# Substitutions in a minibinder against PilT

The surface covered by the binder is formed mostly by helices and adjoining loops, with nonpolar side chains set among acidic and basic ones. It belongs to the twitching motility protein PilT from Morganellaceae, of which this sequence may be a single domain.

Target: MRYLLDTHILLWYLADPSKLKKAVNKLLRDTDNEIYFSAVSIQEIAIKRRLDRDDYAFEPRIIADVAQNEVGFLPLSVTIEHSSCYYELPKVKHRDPFDLMLMAQAIYEGMVLVTNDEAILTQFIDLPEYLLSNRG

Starting minibinder, 82 residues: SEELMEAMRKLIEKYDELDEDQRERVFNFMRLARGVAKYLGDKELLELYDEFENNLDDAEKVKKYMKKVLKHLKKKGYSKYI

Computed backbone of the complex, before any changes:
């Protein structure tokens, strides 16, 4: 299976996996799965660290290096096709562009987005084949 | 973060009793520590990680080197990168 991690899932797996359900932790360790992390998530981390809110600890270059070179996760670039797919998403009330871009990438690439975001899980409930919830 | 450091200290102390999920959590922490060492050019921390990785079949040595890595991270104030 090909999975795309949202930003929280990526960071929790690396730094605080107690935030992940046991089934999600097992899935991310299973070598039969291909686990992707997006450049969108690295940009979100960079933005948060630049803002320096709440003593934000994550350094985006360290996170990307460890995810790829130590853990064996696969990097996913942002393409014109991913950006264009954003327009084709079902219309939703929640408009966080990072969350929606990750959803567009998952749909375009035929990946399953792993997320803890209630808004994404609720608003895209009709597309369950592209979603795996950490919530419950 | 300092909370992650303390959580890891507790897990490392009971290393022999950890289940598979807890072992992977400690190993992910060690991978983060290596990432910090590479980013900052900390050769001493890289050597400590190498000793850990080269002794994975000896539980006493694994525990010893994980403690040394954690101590080094605290001494250098590297919690701001994790």
């Amino acid at each position: 299976m090909r999975y795309l991690l949202d930003t929280h899932i990526l960071l929790w797996y690396l730094a605080d996996p107690s935030k992940l359900k046991k089934a999600v932790n097992k899935l991310l360790r299973d070598t039969d799965n291909e686990i992707y992390f997006s450049a969108v998530s690295i940009q979100e981390i960079a933005i948060k660290r630049r803002l320096d809110r709440d003593d934000y600890a994550f350094e985006p270059r360290i996170i990307a290096d460890v995810a790829q070179n130590e853990v064996g996760f696969l990097p996913l670039s942002v393409t014109i096709e991913h950006s264009s797919c954003y327009y084709e998403l079902p219309k939703v009330k929640h408009r966080d562009p990072f969350d929606l871009m990750l959803m567009a990438q998952a749909i375009y690439e035929g990946m399953v987005l792993v997320t803890n975001d209630e808004a994404i899980l609720t608003q895209f409930i009709d597309l369950p084949e592209y979603l795996l919830s950490n919530r419950g | 973060s300092e909370e992650l450091m303390e959580a890891m200290r507790k897990l490392i102390e009971k290393y022999d009793e950890l289940d598979e999920d807890q072992r992977e959590r400690v190993f992910n922490f060690m991978r983060l520590a290596r990432g910090v060492a590479k980013y900052l050019g900390d050769k001493e921390l890289l050597e400590l990680y190498d000793e850990f990785e080269n002794n994975l079949d000896d539980a006493e040595k694994v525990k010893k080197y994980m403690k040394k890595v954690l101590k080094h991270l605290k001494k250098k104030g590297y919690s701001k990168y994790i």

The binder's second helix runs across target residues 13 to 17, Arg29 and the stretch from Glu59 to Glu70, while its C-terminal loop lies near target Arg49 and Ala57. Each design is compared with the template, the best sequence at that point. All structures and effects on binding are computed rather than measured, and may be mistaken.

## R25E/V36Q/Y81G

In the binder's second helix, Arg25 forms a salt bridge with target Asp16 and rests on Pro17, while Val36 grazes Ile62. Binder Tyr81, in the terminal loop, lies against Glu59 and Ile62. Replacing all three is predicted to be severely damaging, and no reliable pose emerges. Glutamate may be repelled by Asp16, and glycine has no side chain to cover Ile62.

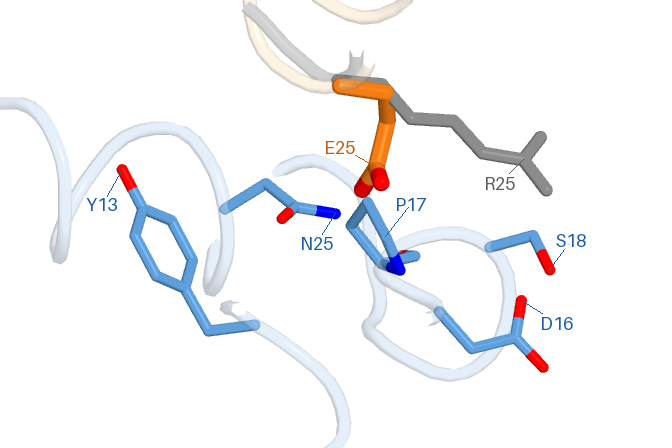
R25E, superposed on the template's pose, near target Asp16 and Pro17, with the old side chain gray, the new one orange and target residues blue. These views use one predicted model apiece and draw its polar contacts as dashes; only those that persist from model to model count as bonds in the text.

## R31K/R34K/K80G

Binder Arg31 and Arg34, both in the second helix, lean on target Glu70, with Arg34 also forming a salt bridge. The backbone of binder Lys80 hydrogen bonds to target Arg49. The substitutions are predicted to be neutral, so the template stands. Both lysines maintain the Glu70 contacts, and Lys31 adds a hydrogen bond to its backbone. Gly80 keeps the Arg49 bond, which needs no side chain.

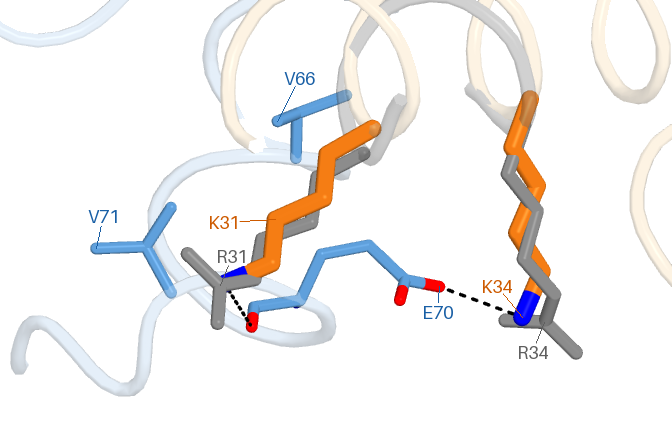
R31K/R34K beside target Val66, Glu70 and Val71.

## L4A/R34W

Leu4, in the binder's first helix, contacts target Ala15, and binder Arg34 pairs with Glu70. This design is expected to reduce affinity sharply, and its placement is uncertain. Tryptophan cannot supply the salt bridge, while alanine may leave a gap near Ala15.

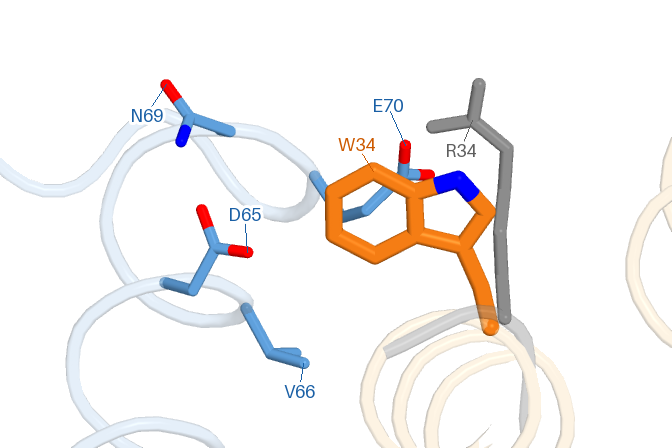
R34W with target Asp65, Val66, Asn69 and Glu70.

## R31K/R34Q

The two binder arginines against target Glu70 now become lysine and glutamine. By the model, the design is less likely to bind, and it has no well-defined pose. Since R31K appeared in a tolerated combination, the loss of charge at position 34 is the more plausible cause.

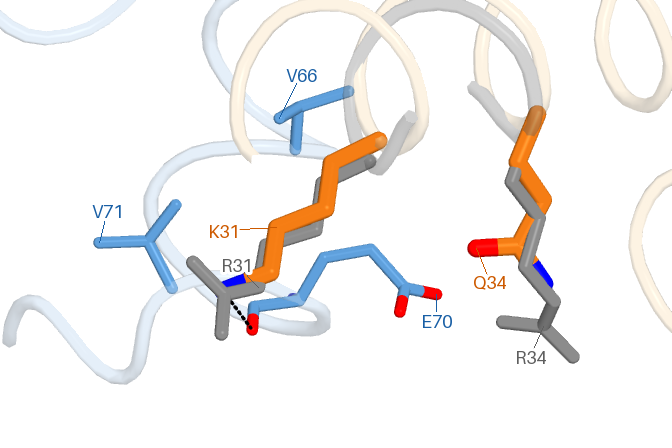
R31K/R34Q near target Val66, Glu70 and Val71.

## L4F/K38A

Binder Leu4 touches target Ala15, and Lys38, toward the end of the binder's second helix, forms a salt bridge with Asp65. The pair of substitutions is predicted to be strongly deleterious. No dependable complex is obtained, perhaps because alanine gives up the charge pair or because phenylalanine crowds its surroundings.

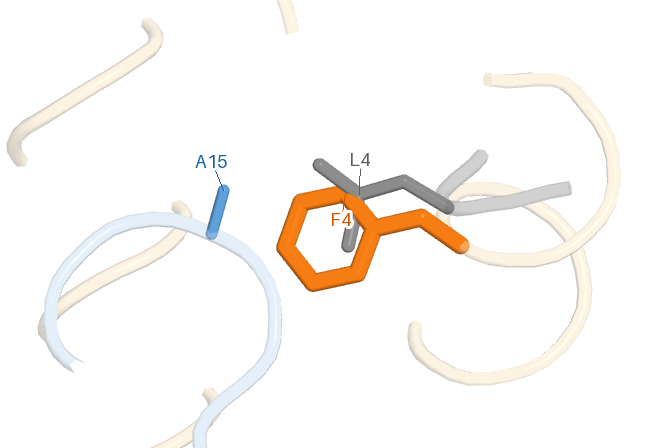
L4F next to target Ala15.

## L4I/Y39V/S79F

Alongside the Leu4 contact with target Ala15, this design alters binder Tyr39, which spans Glu59, Arg61 and Ile62 and hydrogen bonds to Arg61. Binder Ser79, in the terminal loop, only brushes Ala57. A reduction in affinity is expected, and the binder cannot be placed with confidence. Valine lacks tyrosine's reach and hydroxyl, although either other substitution could contribute.

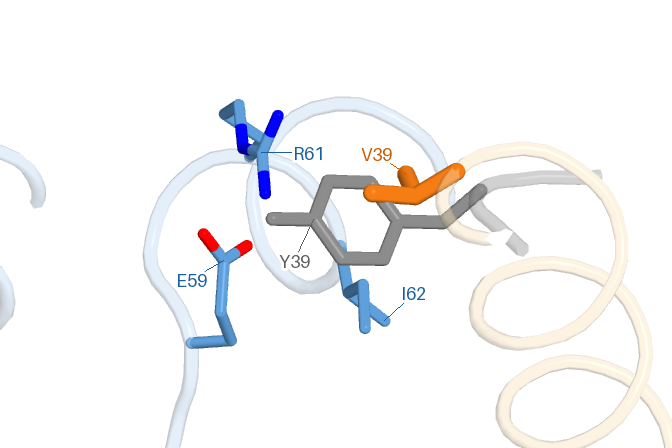
Y39V facing target Glu59, Arg61 and Ile62.

## N28L/Y39D

Asn28, midway along the binder's second helix, hydrogen bonds to the backbone of target Tyr13, and binder Tyr39 covers Glu59, Arg61 and Ile62. The predicted damage is large, with no convincing pose. Leucine's side chain cannot hydrogen bond, and aspartate would put a small acid near Glu59 in place of a broad ring.

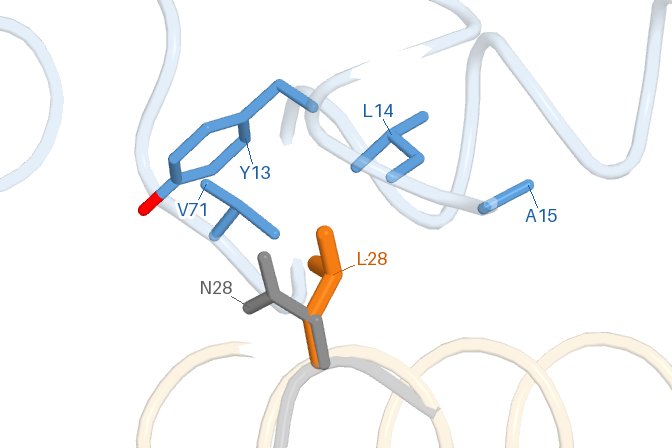
N28L, overlaid on the template's pose, by target Tyr13, Leu14, Ala15 and Val71.

## E24F/K80D

Glu24, early in the binder's second helix, lies against target Arg29 without a salt bridge. Binder Lys80 reaches Arg49 through its backbone. Together the substitutions are expected to enhance affinity greatly, and this design becomes the template.

Phe24 contacts target Tyr13 and Pro17 as well as Arg29, suggesting that its ring fills a partly nonpolar site that glutamate used poorly. Asp80 retains the backbone bond, and its charge may suit Arg49 better; the two contributions cannot be separated. Binder Arg25 gains a hydrogen bond to the Ala15 backbone, and binder Ile82 forms a backbone pairing with Ala57. Binder Leu4 loosens from Ala15, and binder Glu20 loses its salt bridge to Arg29.

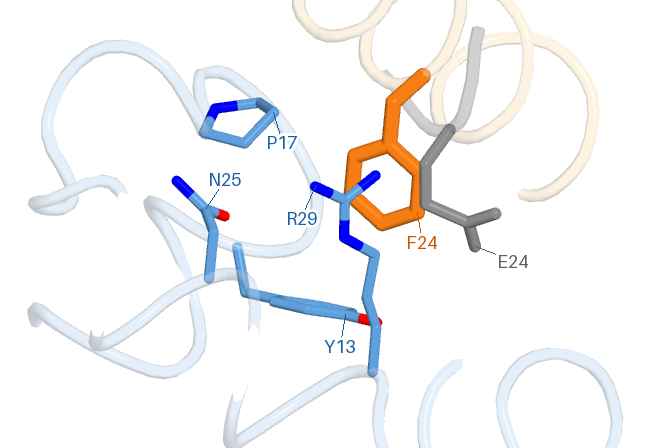
E24F among target Tyr13, Pro17, Asn25 and Arg29.

## F24R/S79T

Binder Phe24 sits among target Tyr13, Pro17 and Arg29, whereas binder Ser79 hardly meets Ala57. With both replaced, the design is far less likely to bind, by the model, and its pose is unresolved. Arginine probably accounts for more of this than the conservative threonine, since it removes the ring and brings positive charge toward Arg29.

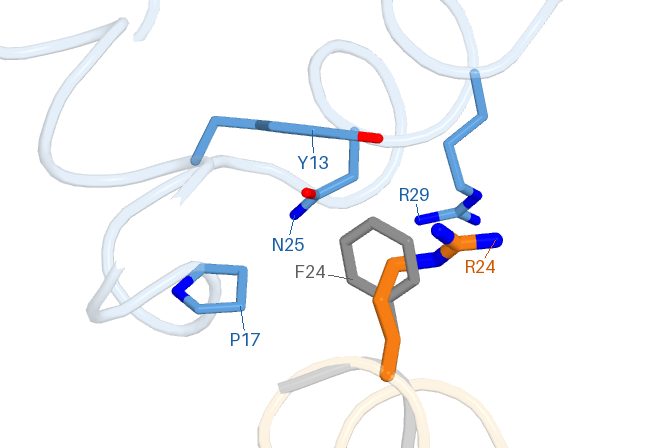
R24 in place of phenylalanine (F24R), with target Tyr13, Pro17 and Arg29.

## R25F/R34Q

Binder Arg25 bonds to the target's Ala15 backbone, pairs with Asp16 and touches Pro17, while binder Arg34 pairs with Glu70. These substitutions are predicted to be highly deleterious, leaving no trustworthy pose. Both salt bridges are forfeited, and the phenylalanine ring has no donor to offer Ala15.

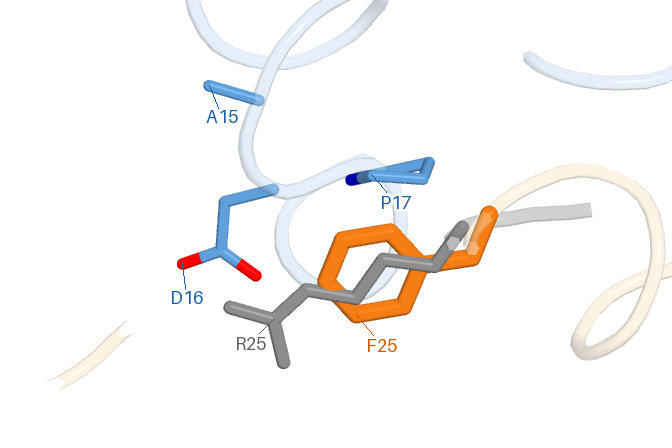
R25F alongside target Ala15, Asp16 and Pro17.

## L4I/D21R/S79K

Binder Leu4 and Ser79 make only marginal contact with target Ala15 and Ala57, respectively. Asp21, near the start of the binder's second helix, forms a salt bridge with Arg29. Affinity is expected to fall steeply, and the binding arrangement is unclear. Arginine at position 21 may be repelled by target Arg29 and nearby Lys22.

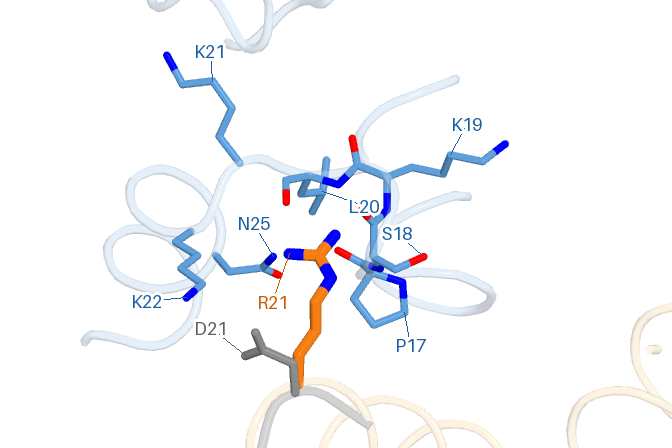
D21R, placed on the template's pose, near target Lys19, Lys21, Lys22 and Asn25.

## R25W/N28Q/Y81L

Binder Arg25 engages target Ala15, Asp16 and Pro17, and binder Asn28 bonds to the Tyr13 backbone. Binder Tyr81 rests on Glu59 and Ile62, its backbone paired with that of Glu59. The combination is predicted to be advantageous and is adopted as the template.

Trp25 gives up the salt bridge but keeps the Ala15 hydrogen bond, presumably through its indole NH, and lies along target residues 15 to 18. Gln28 preserves the Tyr13 bond. Leu81 retains tyrosine's contacts and adds a backbone bond to Ala57. Binder Glu20 regains Arg29 as binder Asp21 shifts to Lys22. Broader packing with the backbone bonds intact may explain the gain, though no single substitution can be credited.

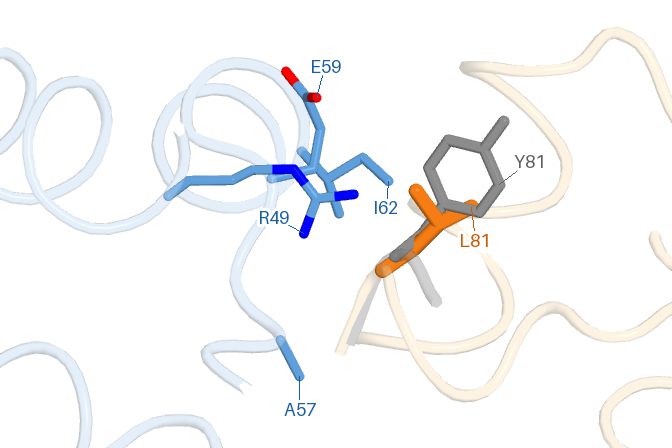
Y81L with target Arg49, Ala57, Glu59 and Ile62.

## W25Y/Q28M

Binder Trp25 covers target residues 15 to 18 and bonds to the Ala15 backbone, as binder Gln28 does to that of Tyr13. Exchanging both is expected to reduce affinity substantially. Tyr25 touches only Pro17 and Ser18, and Met28 settles against Tyr13, Leu14 and Val71. Both hydrogen bonds disappear, as does the pairing of binder Ile82 with Ala57. The added nonpolar contact apparently does not compensate.

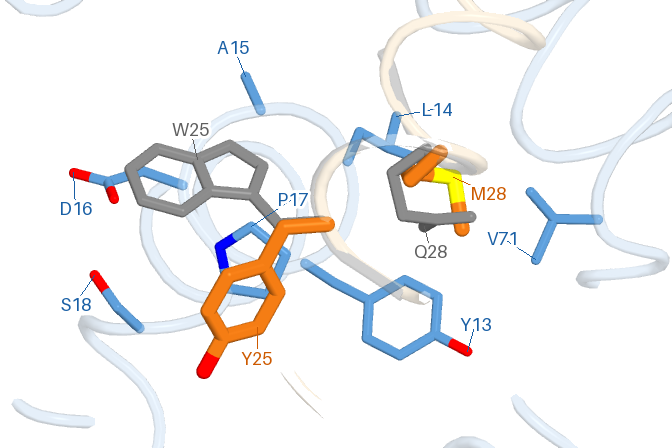
W25Y/Q28M with target residues Tyr13 to Ser18 and Val71.

## L32P/Y49A

Leu32, central in the binder's second helix, meets the nonpolar target residues Leu14, Ala15 and Val66. Tyr49, in the binder's third helix, just reaches Glu70. The design is predicted to be severely damaging and yields no credible pose. Proline probably distorts the main binding helix, and removing the tyrosine may also loosen the fold.

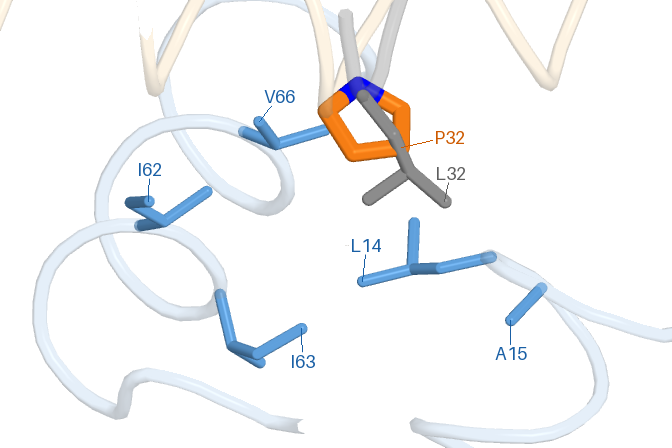
L32P, superposed on the template's pose, facing target Leu14, Ala15 and Val66.

## R31K/R34K

Binder Arg31 and Arg34 still flank target Glu70, with Arg34 providing the salt bridge. Here the two lysine substitutions are predicted to be beneficial, and they are carried into the template. The contacts are unchanged and do not explain the gain. The same pair was neutral alongside K80G in the starting sequence, so its effect may depend on context.

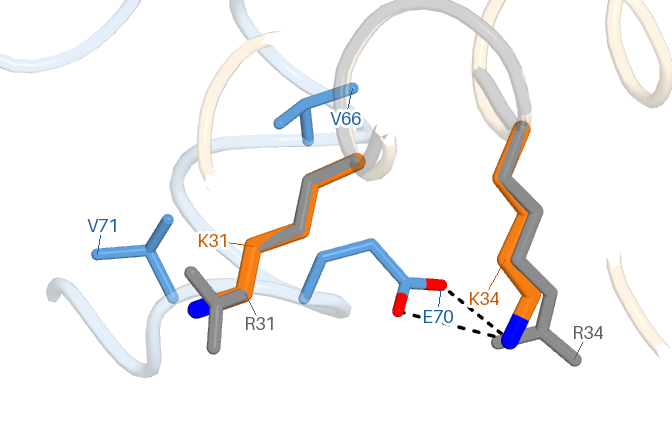
R31K/R34K against target Glu70, with Val66 and Val71 nearby.

## Y39D/I82L

Binder Tyr39 lies across target Glu59, Arg61 and Ile62 and bonds to Arg61, while the binder's terminal Ile82 pairs with the Ala57 backbone. By the model, this design is much less likely to bind. Asp39 forms a salt bridge with Arg61 but loses Glu59, and Leu82 only skims Ala57 and Phe58. The new charge pair seems a poor exchange for the ring and the backbone bond.

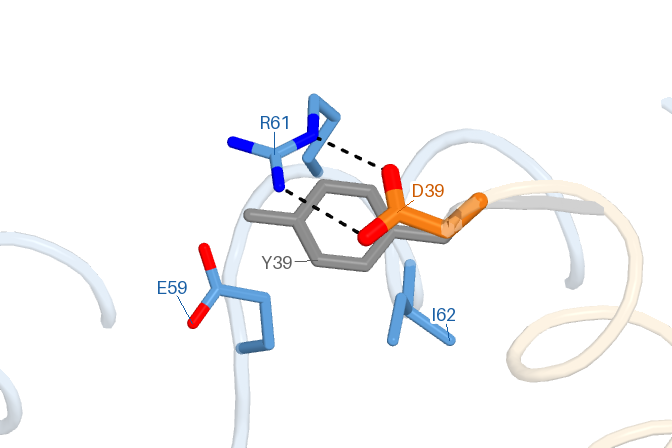
Y39D beside target Glu59, Arg61 and Ile62.

## Q28L/K34R

Binder Gln28 bonds to the target's Tyr13 backbone, and binder Lys34 both rests on and pairs with Glu70. A large loss of affinity is expected. Leu28 contacts Tyr13 and Leu14 without the hydrogen bond, while Arg34 keeps only the salt bridge. Binder Phe24 also loses Pro17, and binder Trp25 releases Ala15. As earlier templates accommodate Arg34, leucine is the likelier cause, perhaps by unseating this end of the helix.

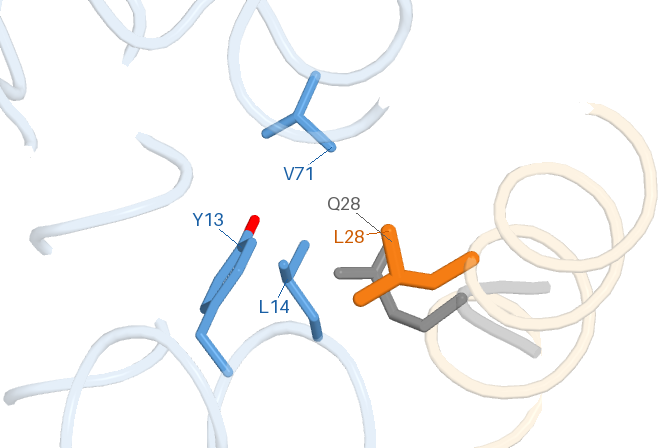
Q28L with target Tyr13, Leu14 and Val71.

## D21N/K34E

Binder Asp21 now has only slight contact with target Lys22, whereas binder Lys34 holds its salt bridge to Glu70. The substitutions are predicted to be strongly deleterious, and no pose is well supported. Glutamate facing Glu70 probably turns an attraction into a repulsion.

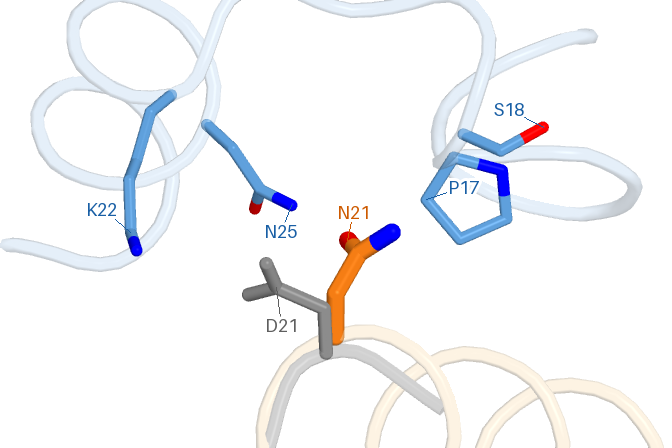
D21N, overlaid on the template's pose, near target Pro17, Ser18, Lys22 and Asn25.

## V26A/K38R/D57K

Binder Lys38 forms salt bridges with target Asp65 and Glu70. Neither Val26, in the binder's second helix, nor Asp57, in one of its loops, touches the target consistently. The three substitutions are predicted to be tolerated without benefit, and the template is retained. Arg38 keeps both salt bridges and also leans on Glu70, suggesting that either basic residue serves. The other two positions remain out of steady contact.

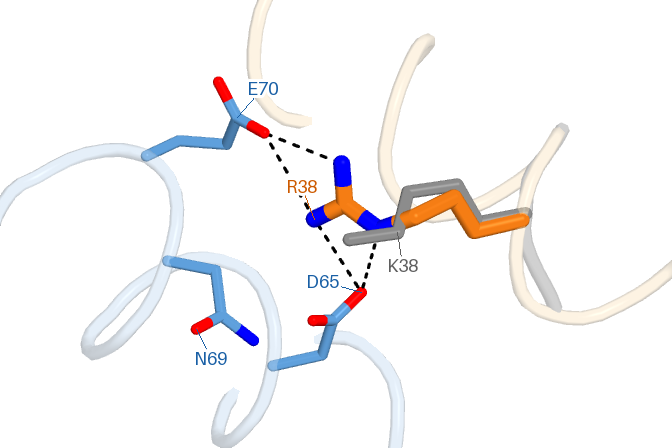
K38R with target Asp65, Asn69 and Glu70.

## The resulting design

The best design overall carries E24F/R25W/N28Q/R31K/R34K/K80D/Y81L. It is far more likely to bind than the starting sequence, by the model, and its interface is predicted with confidence.

Final sequence: SEELMEAMRKLIEKYDELDEDQRFWVFQFMKLAKGVAKYLGDKELLELYDEFENNLDDAEKVKKYMKKVLKHLKKKGYSDLI

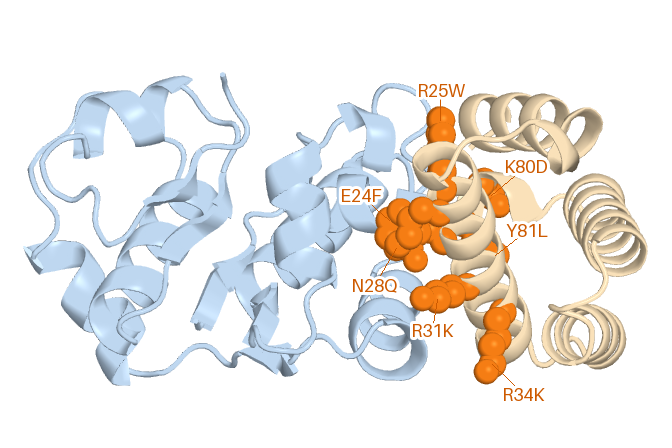
The final complex, with the target pale blue, the binder pale orange and side chains that differ from the start shown as orange spheres.

## What the predictions favor on this surface

Because every design combines substitutions, preferences at single positions are inferences. The binder's second helix carries most of the interface. At its start, the predictions favor phenylalanine at position 24 against target Tyr13, Pro17 and Arg29, and tryptophan at 25, which combines broad packing with a hydrogen bond to the Ala15 backbone. Arginine can also make that bond, whereas designs with phenylalanine or tyrosine at 25 fare poorly. Position 28 suits glutamine or asparagine, bonded to the Tyr13 backbone.

Farther along, binder Leu32 and Val36 cover the target's nonpolar Leu14, Ala15, Val66 and Ile62, and binder Tyr39 provides a ring and a hydrogen bond at Arg61. Target Asp65 and Glu70 call for basic partners, with lysine favored at 31 and 34 and either lysine or arginine at 38. Binder residues 80 to 82 attach largely through their backbone to target Arg49, Ala57 and Glu59, with leucine at 81 also covering Ile62.

The predictions argue against arginine at binder positions 21 and 24, acids at 25 and 34, and loss of positive charge at 34 or 38. They also disfavor leucine or methionine at 28, proline at 32, small residues at 39 and glycine at 81.